# Design review: a nanobody against a Synergistales nucleotidyltransferase domain

The starting design is a nanobody (VHH) that sits across a partly greasy, partly basic face of its target, a nucleotidyltransferase domain protein from Synergistales. All structures and changes in binding described here come from a computer model, and none has been measured.

Target sequence: MLTREIVETAHPLKIVLFGKADKGRWANDVDLLVVVPEEVPLRQTAFMLRERMRRTAVPFKLIITTPNDLEEPKRPLGLIYRHIIESGRVIYAA

Starting nanobody: QVQLQESGGGLVQAGGSLRLSCAASGNSFIILDSGWYRQAPGKEREFVAGITDDGITAYADSVKGRFTISRDNAKNTVYLQMNSLKPEDTAVYYCAVEAAWRGNGNKRPEYWGQGTQVTVSS

Here is the predicted structure of the unmutated complex.
Amino acid sequence: MLTREIVETAHPLKIVLFGKADKGRWANDVDLLVVVPEEVPLRQTAFMLRERMRRTAVPFKLIITTPNDLEEPKRPLGLIYRHIIESGRVIYAA
Amino acid sequence: QVQLQESGGGLVQAGGSLRLSCAASGNSFIILDSGWYRQAPGKEREFVAGITDDGITAYADSVKGRFTISRDNAKNTVYLQMNSLKPEDTAVYYCAVEAAWRGNGNKRPEYWGQGTQVTVSS
């Protein structure tokens, strides 16, 4: 259900599930990295996605980024996103 | 514009602790992602720790388990708690933030502090 909501809202290129599927008490916790096309307004799209996902009452954390953000080695904080993708699981690809 | 003021550095013996702070000031902004970097003499600047606006953290392998990044959004401040310090942690530590203003699209201008020296004696 969350994957469909994200696809309908943001039309992403890719969704990566990360975090701790084996956490025990947070097994339903959903940590997602959503990769969208470069022209997508990231802040507006993040706001809309967070509003829709809050209605599901599922605890979550959400990163929204673009392929260029992930590939730009000079952007200091983009390294966080790349590490997450390497350890996560792709659950949707356009 | 956003100005960053780092504090909390200094001289400490190995095994000791320091807490770095990075206070951001400016007009009508929010902090998105934040991080700490360090640079020792003759070396390239390296990533230490980062935290996203949603609170996701990441650490360099060399500091995992010893350092903790956190943020207080009400104070626009990012912290780095450094425990079990080693002489190899000696460096100038820099804070970096990405900030946003209402209506500025996908722009994420970066701001850097001037750095604070951390020296760990053996």
């Amino acid at each position: 259900m969350l994957t469909r909501e994200i696809v309908e809202t943001a039309h992403p290129l890719k969704i990566v599930l990360f975090g701790k599927a084996d956490k025990g008490r947070w097994a339903n916790d959903v940590d997602l990295l959503v990769v969208v096309p470069e022209e997508v307004p990231l802040r507006q799209t993040a706001f809309m996605l967070r509003e829709r996902m809050r209605r599901t009452a599922v605890p979550f954390k959400l990163i929204i980024t673009t392929p260029n953000d992930l590939e730009e080695p000079k952007r200091p904080l983009g390294l966080i996103y790349r590490h997450i993708i390497e350890s996560g699981r792709v659950i949707y690809a356009a | 514009q956003v100005q960053l003021q780092e504090s909390g550095g200094g001289l400490v013996q190995a095994g000791g602790s320091l807490r770095l702070s990075c206070a951001a000031s400016g007009n009508s902004f929010i902090i998105l992602d934040s991080g700490w970097y360090r640079q020792a003499p003759g070396k390239e600047r390296e990533f230490v720790a980062g935290i996203t606006d949603d609170g996701i953290t990441a650490y360099a392998d060399s500091v995992k388990g010893r350092f903790t990044i956190s943020r207080d959004n009400a104070k626009n401040t990012v912290y780095l708690q450094m425990n079990s310090l080693k002489p190899e942690d000696t460096a100038v530590y820099y804070c970096a933030v990405e900030a946003a203003w209402r209506g500025n699209g996908n722009k994420r201008p970066e701001y850097w502090g001037q750095g604070t020296q951390v020296t760990v004696s053996s």

Numbering is sequential along each chain, not by an antibody scheme. The nanobody's framework and parts of CDR1 and CDR3 surround the target's Pro76 to Tyr81 segment. CDR2 lies against the target strand from Lys61 to Ile63 and pairs with target Arg50, while CDR3 reaches the target's Val40 to Arg43 stretch and Arg75.

Each design is built on and compared with the template, the best design up to that point. Mutated residues are always the nanobody's, and the partners they touch are the target's.

## Around the target's Leu77 and Ile80

The first design changes Asp33 to Asn in CDR1 and Thr52 to Val in CDR2. Asp33 rests on Leu77 and hydrogen bonds to Tyr81, and Thr52 touches Ile63. Predicted binding is essentially unchanged, so the template stays. Asn33 keeps the same contacts, suggesting the charge is dispensable. Val52 adds Ile80 and Tyr81, but nanobody Glu110 leaves Pro76.

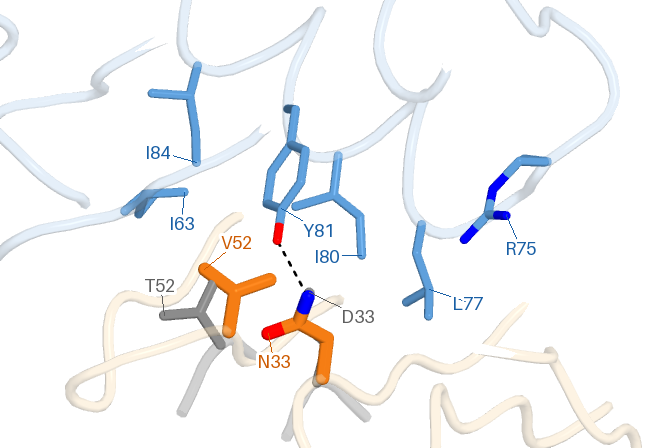
Thr52 to Val and Asp33 to Asn near target Ile63, Leu77, Ile80 and Tyr81, with old side chains in gray, new ones in orange and target residues in blue. Each close-up shows one of several predicted models, with close polar atoms joined by dashes; only those that persist from model to model count as bonds in the text.

Next come Ser34 to Gly, at a CDR1 residue that grazes Leu77, and Thr52 to Asp, beside Ile63. The pair is computed to be unfavorable, and the model finds no reliable pose. A carboxylate may be costly in the nonpolar surroundings that accept Val52, though the glycine could also contribute.

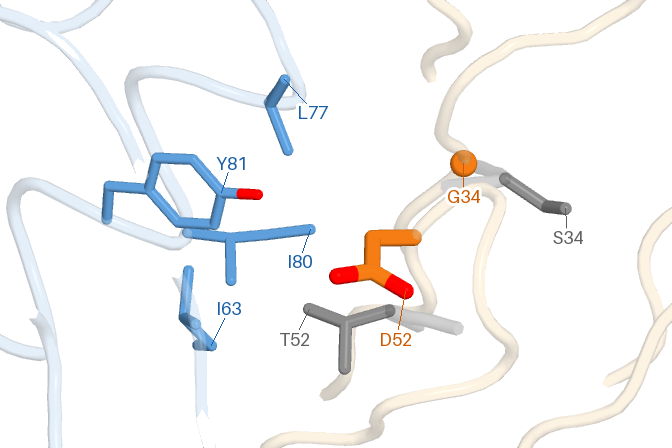
Thr52 to Asp and Ser34 to Gly near target Ile63, Leu77, Ile80 and Tyr81.

Asp53 in CDR2 forms a salt bridge with Arg50, and Ala100 in CDR3 touches Arg43. Changing Asp53 to Trp and Ala100 to Tyr is computed to be about neutral, and neither is kept. Both rings reach the target's Phe47 while staying against their arginines. Loss of the salt bridge and of packing on Leu77, Leu42 and Pro76 may cancel that gain.

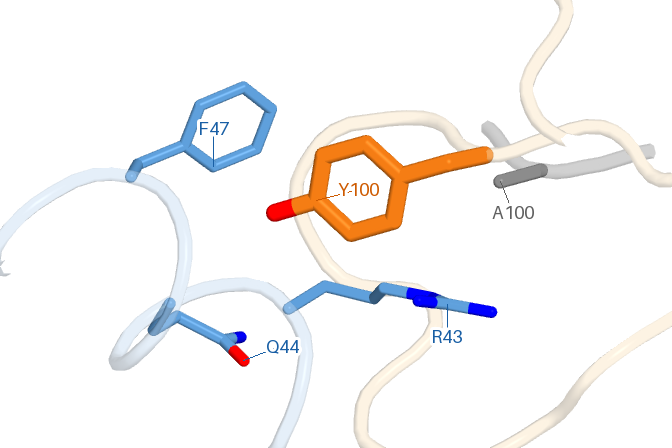
Ala100 to Tyr beside target Arg43, Gln44 and Phe47.

Another design combines Ser34 to Lys, at the edge of Leu77, with Arg108 to Ile in CDR3. Arg108 hydrogen bonds to Tyr81 and lies near the like charge of Arg75. The result is a poorer predicted binder with an uncertain placement. Lysine may crowd the interface, and isoleucine cannot replace the hydrogen bond.

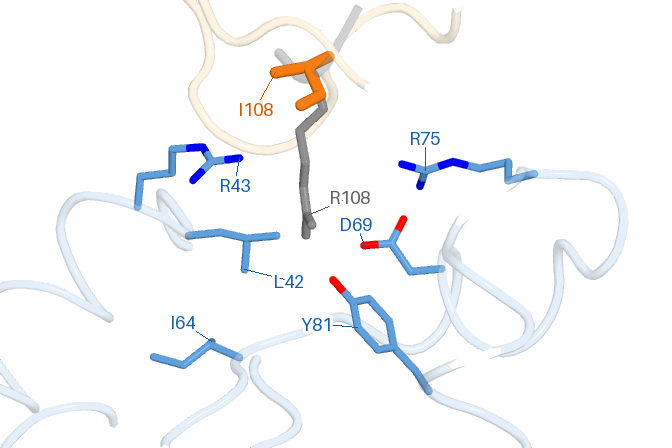
Arg108 to Ile among target Leu42, Asp69, Arg75 and Tyr81.

Gly35 in CDR1 only brushes Leu77, and Glu110 in CDR3 lies against Pro76. Gly35 to Phe with Glu110 to Thr is predicted to impair binding. No dependable pose emerges, perhaps because a ring does not fit where there was no side chain.

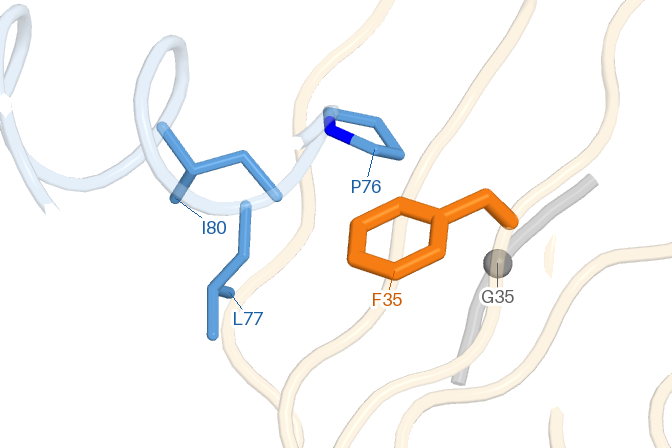
Gly35 to Phe near target Pro76, Leu77 and Ile80.

The next mutations are Asp33 to Val, at the contact with Leu77 and Tyr81, and Gly50 to Gln, at a CDR2 residue in faint contact with Ile80. This design is a better predicted binder and becomes the template. Val33 gives up the Tyr81 hydrogen bond but stays on Leu77. Gln50 also lies on Leu77 and hydrogen bonds to the backbone of Pro76 and Ile80, while nanobody Phe47 gains Leu79. Filling a gap with an amide and removing a charge beside a leucine could both help.

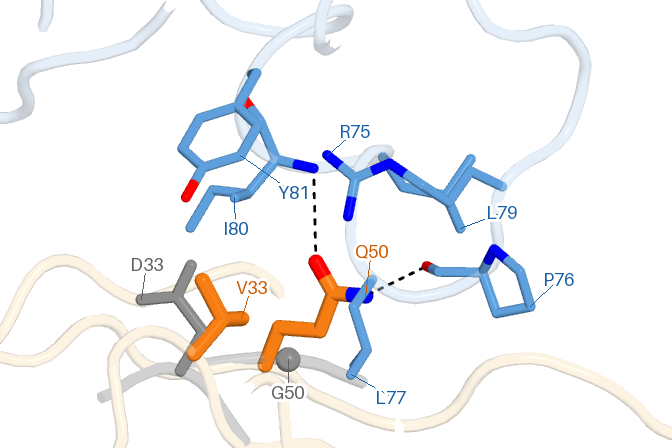
Gly50 to Gln and Asp33 to Val along target Pro76, Leu77, Ile80 and Tyr81.

In this template Arg108 forms a salt bridge with Asp69, still close to Arg75, and Gly35 remains at the fringe of Leu77. Gly35 to Phe with Arg108 to Glu is computed to be strongly unfavorable, with no trustworthy pose. Glutamate would likely repel Asp69, and crowding by Phe35 is again a suspect.

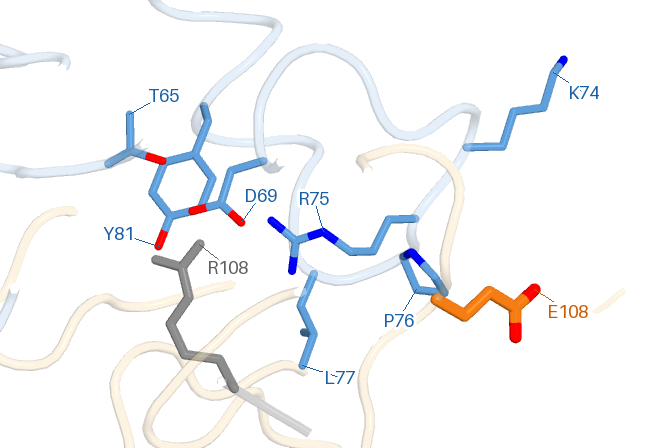
Arg108 to Glu near target Asp69, Arg75 and Tyr81, with the variant laid onto the earlier design's pose.

## CDR2 and the target strand

Asp54 pairs with Arg50, touches Lys61 and Leu62, and hydrogen bonds to the Leu62 backbone. Ala58 contacts Ile80. Asp54 to Glu with Ala58 to Leu is predicted to improve binding, and both enter the template. Glu54 keeps Arg50 and Lys61 but lets go of Leu62. Leu58 spreads over Leu79, Ile80 and His83, and this wider nonpolar cover is a plausible, though not isolated, source of the gain.

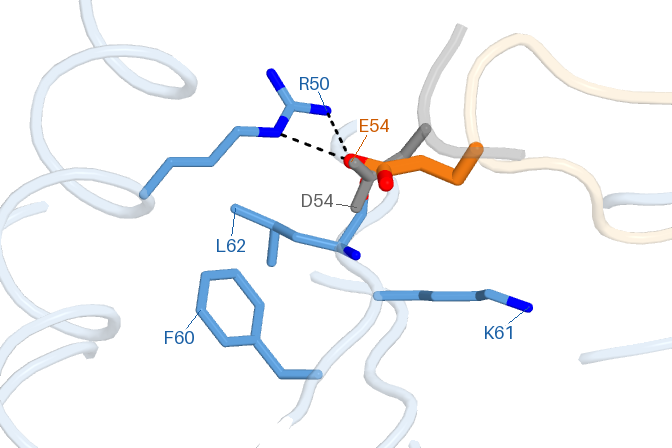
Asp54 to Glu beside target Arg50, Lys61 and Leu62.

Gln50 to Asp alters the residue bonded to the backbone of Pro76 and Ile80, and Thr57 to Ser alters one that hardly reaches Ile80. Together they are computed to be unfavorable. Ser57 remains marginal, while Asp50 touches Ile80 without either backbone bond. Aspartate is shorter and cannot donate hydrogen bonds as an amide does, which probably explains the loss.

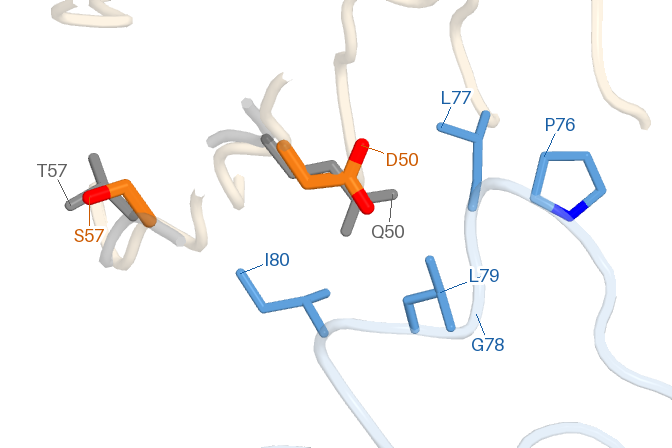
Gln50 to Asp and Thr57 to Ser near target Pro76, Leu77 and Ile80.

Ile56 in CDR2 sits among Phe18, Lys61, Ile63 and Ile80. Glu98 in CDR3 pairs with Arg75, rests on Leu77 and hydrogen bonds to Tyr81. With Ile56 to Val and Glu98 to Gln, the design is a much better predicted binder and takes over as the template. Val56 loses Ile63 and Gln98 loses the salt bridge, but each keeps its other partners. Nanobody Val33 now reaches Ile80, and Glu54 bonds to the Leu62 backbone. The smaller valine may let CDR2 settle, and a neutral amide may be easier to bury against Leu77, though the contacts do not fully explain so large a gain.

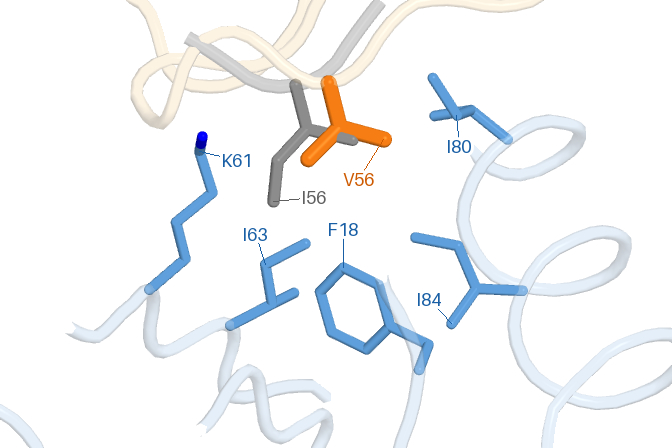
Ile56 to Val among target Phe18, Lys61, Ile63 and Ile80.

## The rim near the target's Arg43, and CDR1

Ile30 in CDR1 makes only glancing contact with Arg43, as Pro109 in CDR3 does with Arg75. Ile30 to Arg with Pro109 to Thr is predicted to impair binding. Arg30 brings a positive charge against Arg43, Thr109 has no lasting partner, and nanobody Glu110 loses its salt bridge to Arg75. Repulsion and a looser CDR3 are both possible causes.

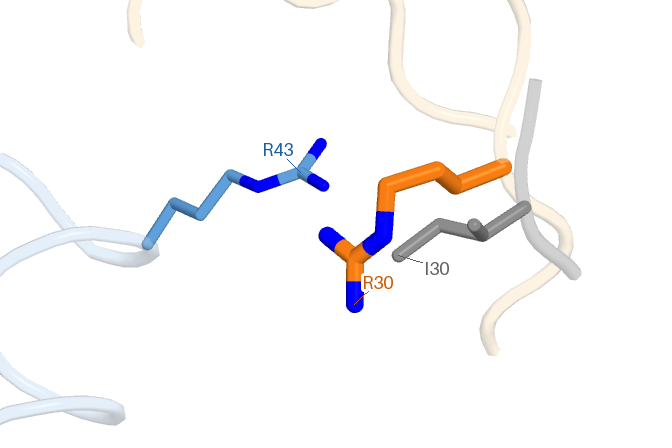
Ile30 to Arg beside target Arg43.

Pro109 to Thr, next to Arg75, is also paired with Arg102 to Pro, at a CDR3 residue lying on Arg43. This gives a poorer predicted binder. Pro102 still touches Arg43, but nanobody Gln98 and Arg108 lose their hydrogen bonds to Tyr81 and the Ile64 backbone, and Arg108 bonds to Thr66 instead. Removing one proline and adding another may reshape the loop.

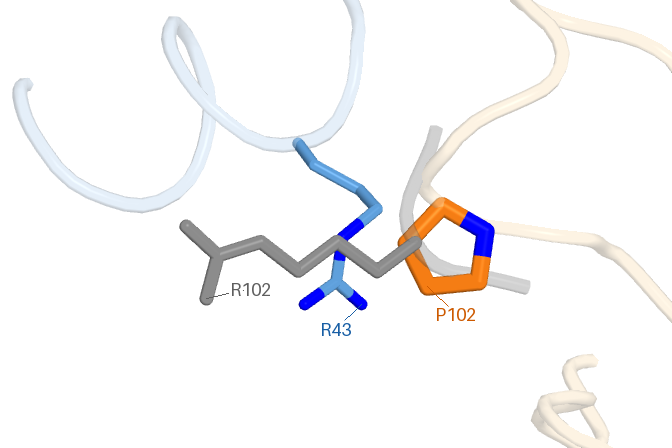
Arg102 to Pro beside target Arg43.

In CDR1, Leu32 grazes Tyr81 and Ser34 now has no consistent partner. Leu32 to Phe with Ser34 to Leu is computed to be highly unfavorable. Phe32 reaches Ile63 and Leu34 finds no steady contact. The nanobody shifts on the target, losing hydrogen bonds to the backbone of Leu62 and Leu77, so the added bulk seems to disturb its seating.

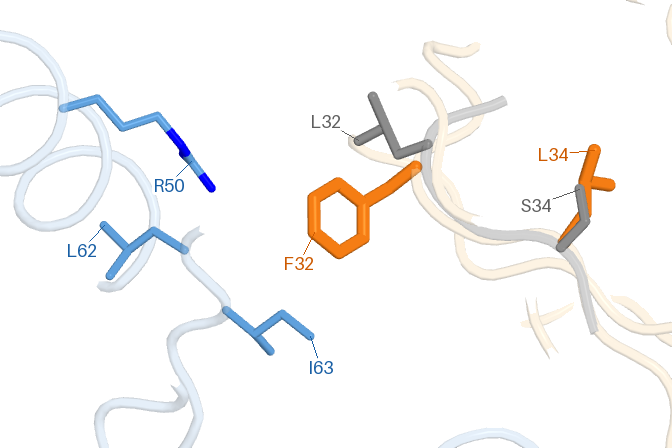
Leu32 to Phe and Ser34 to Leu near target Arg50, Leu62 and Ile63, with the old binder laid onto the new pose.

## CDR3 and the CDR2 flanks

Leu58 covers Leu79, Ile80 and His83, while Asn106 in CDR3 hydrogen bonds to the backbone of Glu38, Val40 and Leu42. Leu58 to Gln with Asn106 to Phe is predicted to impair binding severely, and the model cannot place the nanobody with confidence. Both look like mismatches, putting a polar group on a greasy patch and a ring where an amide bonded to backbone.

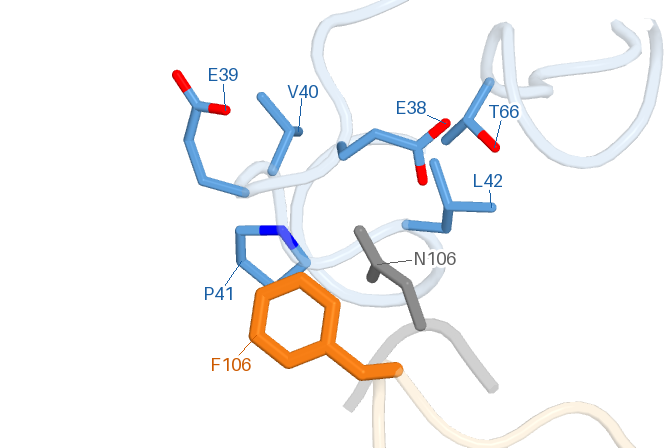
Asn106 to Phe at the target's Glu38 to Leu42 stretch.

Asn106 to Gln is then combined with Arg108 to Tyr. Asn106 holds that same backbone, and Arg108 touches Leu42, pairs with Asp69 and bonds to the Ile64 backbone. The design is a far poorer predicted binder. Gln106 moves to Glu39, abandoning asparagine's partners. Tyr108 keeps Leu42 and a main-chain bond to Arg75 but loses Asp69 and Ile64. Amide length and the positive charge may both matter.

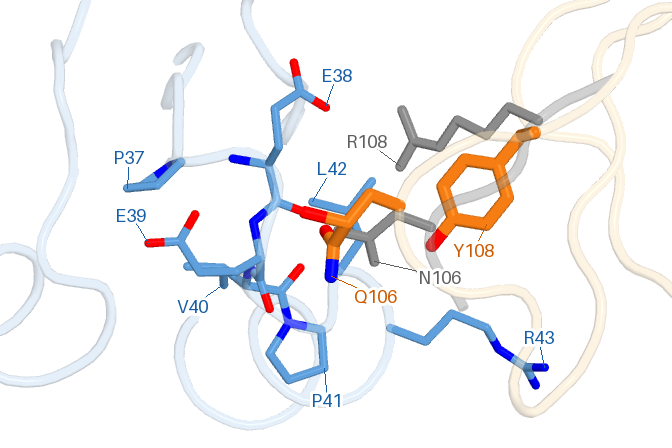
Asn106 to Gln and Arg108 to Tyr near target Glu38, Glu39, Val40 and Leu42.

Glu54 engages Arg50, Lys61 and Leu62. Glu110 lies on Arg75 and Leu77, with a salt bridge to the former and a hydrogen bond to the latter's backbone. Glu54 to Asp with Glu110 to Tyr is computed to be very unfavorable. Asp54 keeps its polar contacts, whereas Tyr110 lies along Arg75, Pro76 and Leu77 with neither of glutamate's bonds. Nanobody Gln98 also loses Leu77 and Tyr81, making the tyrosine the likelier cause.

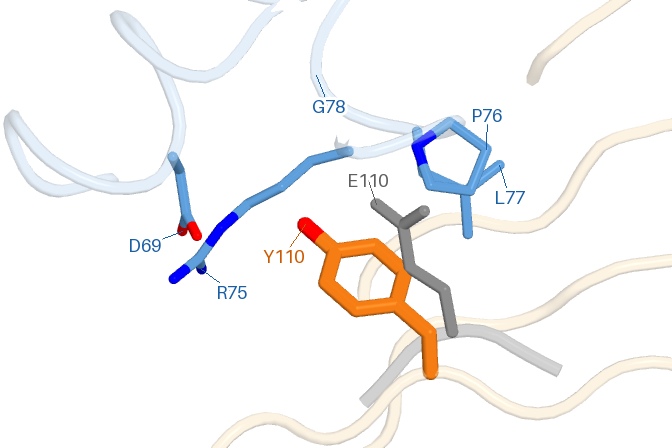
Glu110 to Tyr beside target Arg75, Pro76 and Leu77.

Leu58 to Ala and Glu110 to Asp shorten the residues that contact the Leu79 to His83 patch and the Arg75 to Leu77 turn, respectively. The pair is predicted to impair binding. Ala58 retains only Ile80, and Asp110 keeps the salt bridge but loses the bond to the Leu77 backbone. Reach appears to matter at one or both positions.

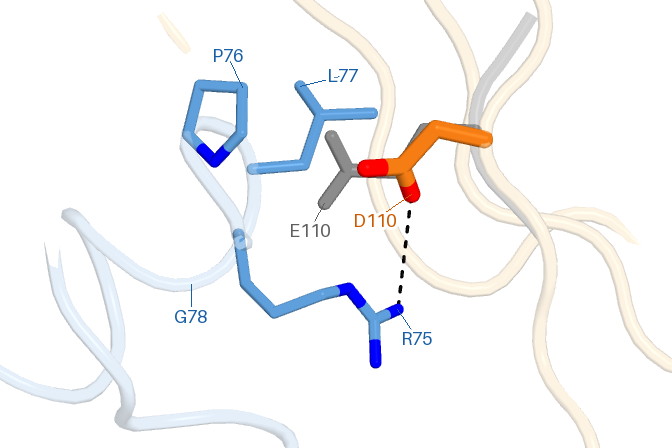
Glu110 to Asp beside target Arg75, Pro76 and Leu77.

## What the target wants

The best design carries Asp33 to Val, Gly50 to Gln, Asp54 to Glu, Ile56 to Val, Ala58 to Leu and Glu98 to Gln. It is a far better predicted binder than the start, and its interface is modelled with confidence.

Its sequence: QVQLQESGGGLVQAGGSLRLSCAASGNSFIILVSGWYRQAPGKEREFVAQITDEGVTLYADSVKGRFTISRDNAKNTVYLQMNSLKPEDTAVYYCAVQAAWRGNGNKRPEYWGQGTQVTVSS

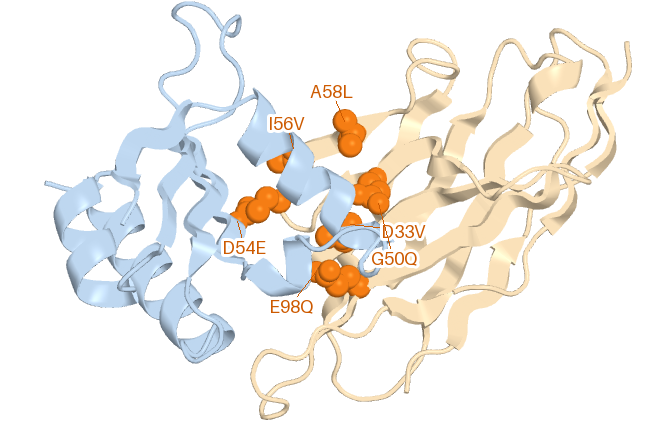
The whole final complex, with the target in pale blue, the nanobody in pale orange and side chains that differ from the start as orange spheres.

Mutations were made in pairs, so preferences at single positions are inferences. The predictions favor enclosing the target's Pro76 to His83 segment with mostly uncharged side chains. Nanobody Val33, Val56 and Leu58 supply aliphatic packing, and Gln50 and Gln98 supply amides that bond to the target's backbone and Tyr81. Framework Tyr37, Phe47 and Trp112 cover target Pro76 and Leu79.

Around that core, the predictions favor polar groups of matching charge and length. These are nanobody Glu54 for target Arg50, Arg108 for Asp69, Glu110 for Arg75 and the Leu77 backbone, and Asn106 for the backbone from Glu38 to Leu42.

They argue against bulk at nanobody positions 32, 34 and 35, aspartate at 50 or 52, and a positive charge at 30, facing target Arg43. Designs that replace Ser34, Asn106, Arg108 or Pro109, or exchange Leu58 for a small or polar residue, are all poorer predicted binders.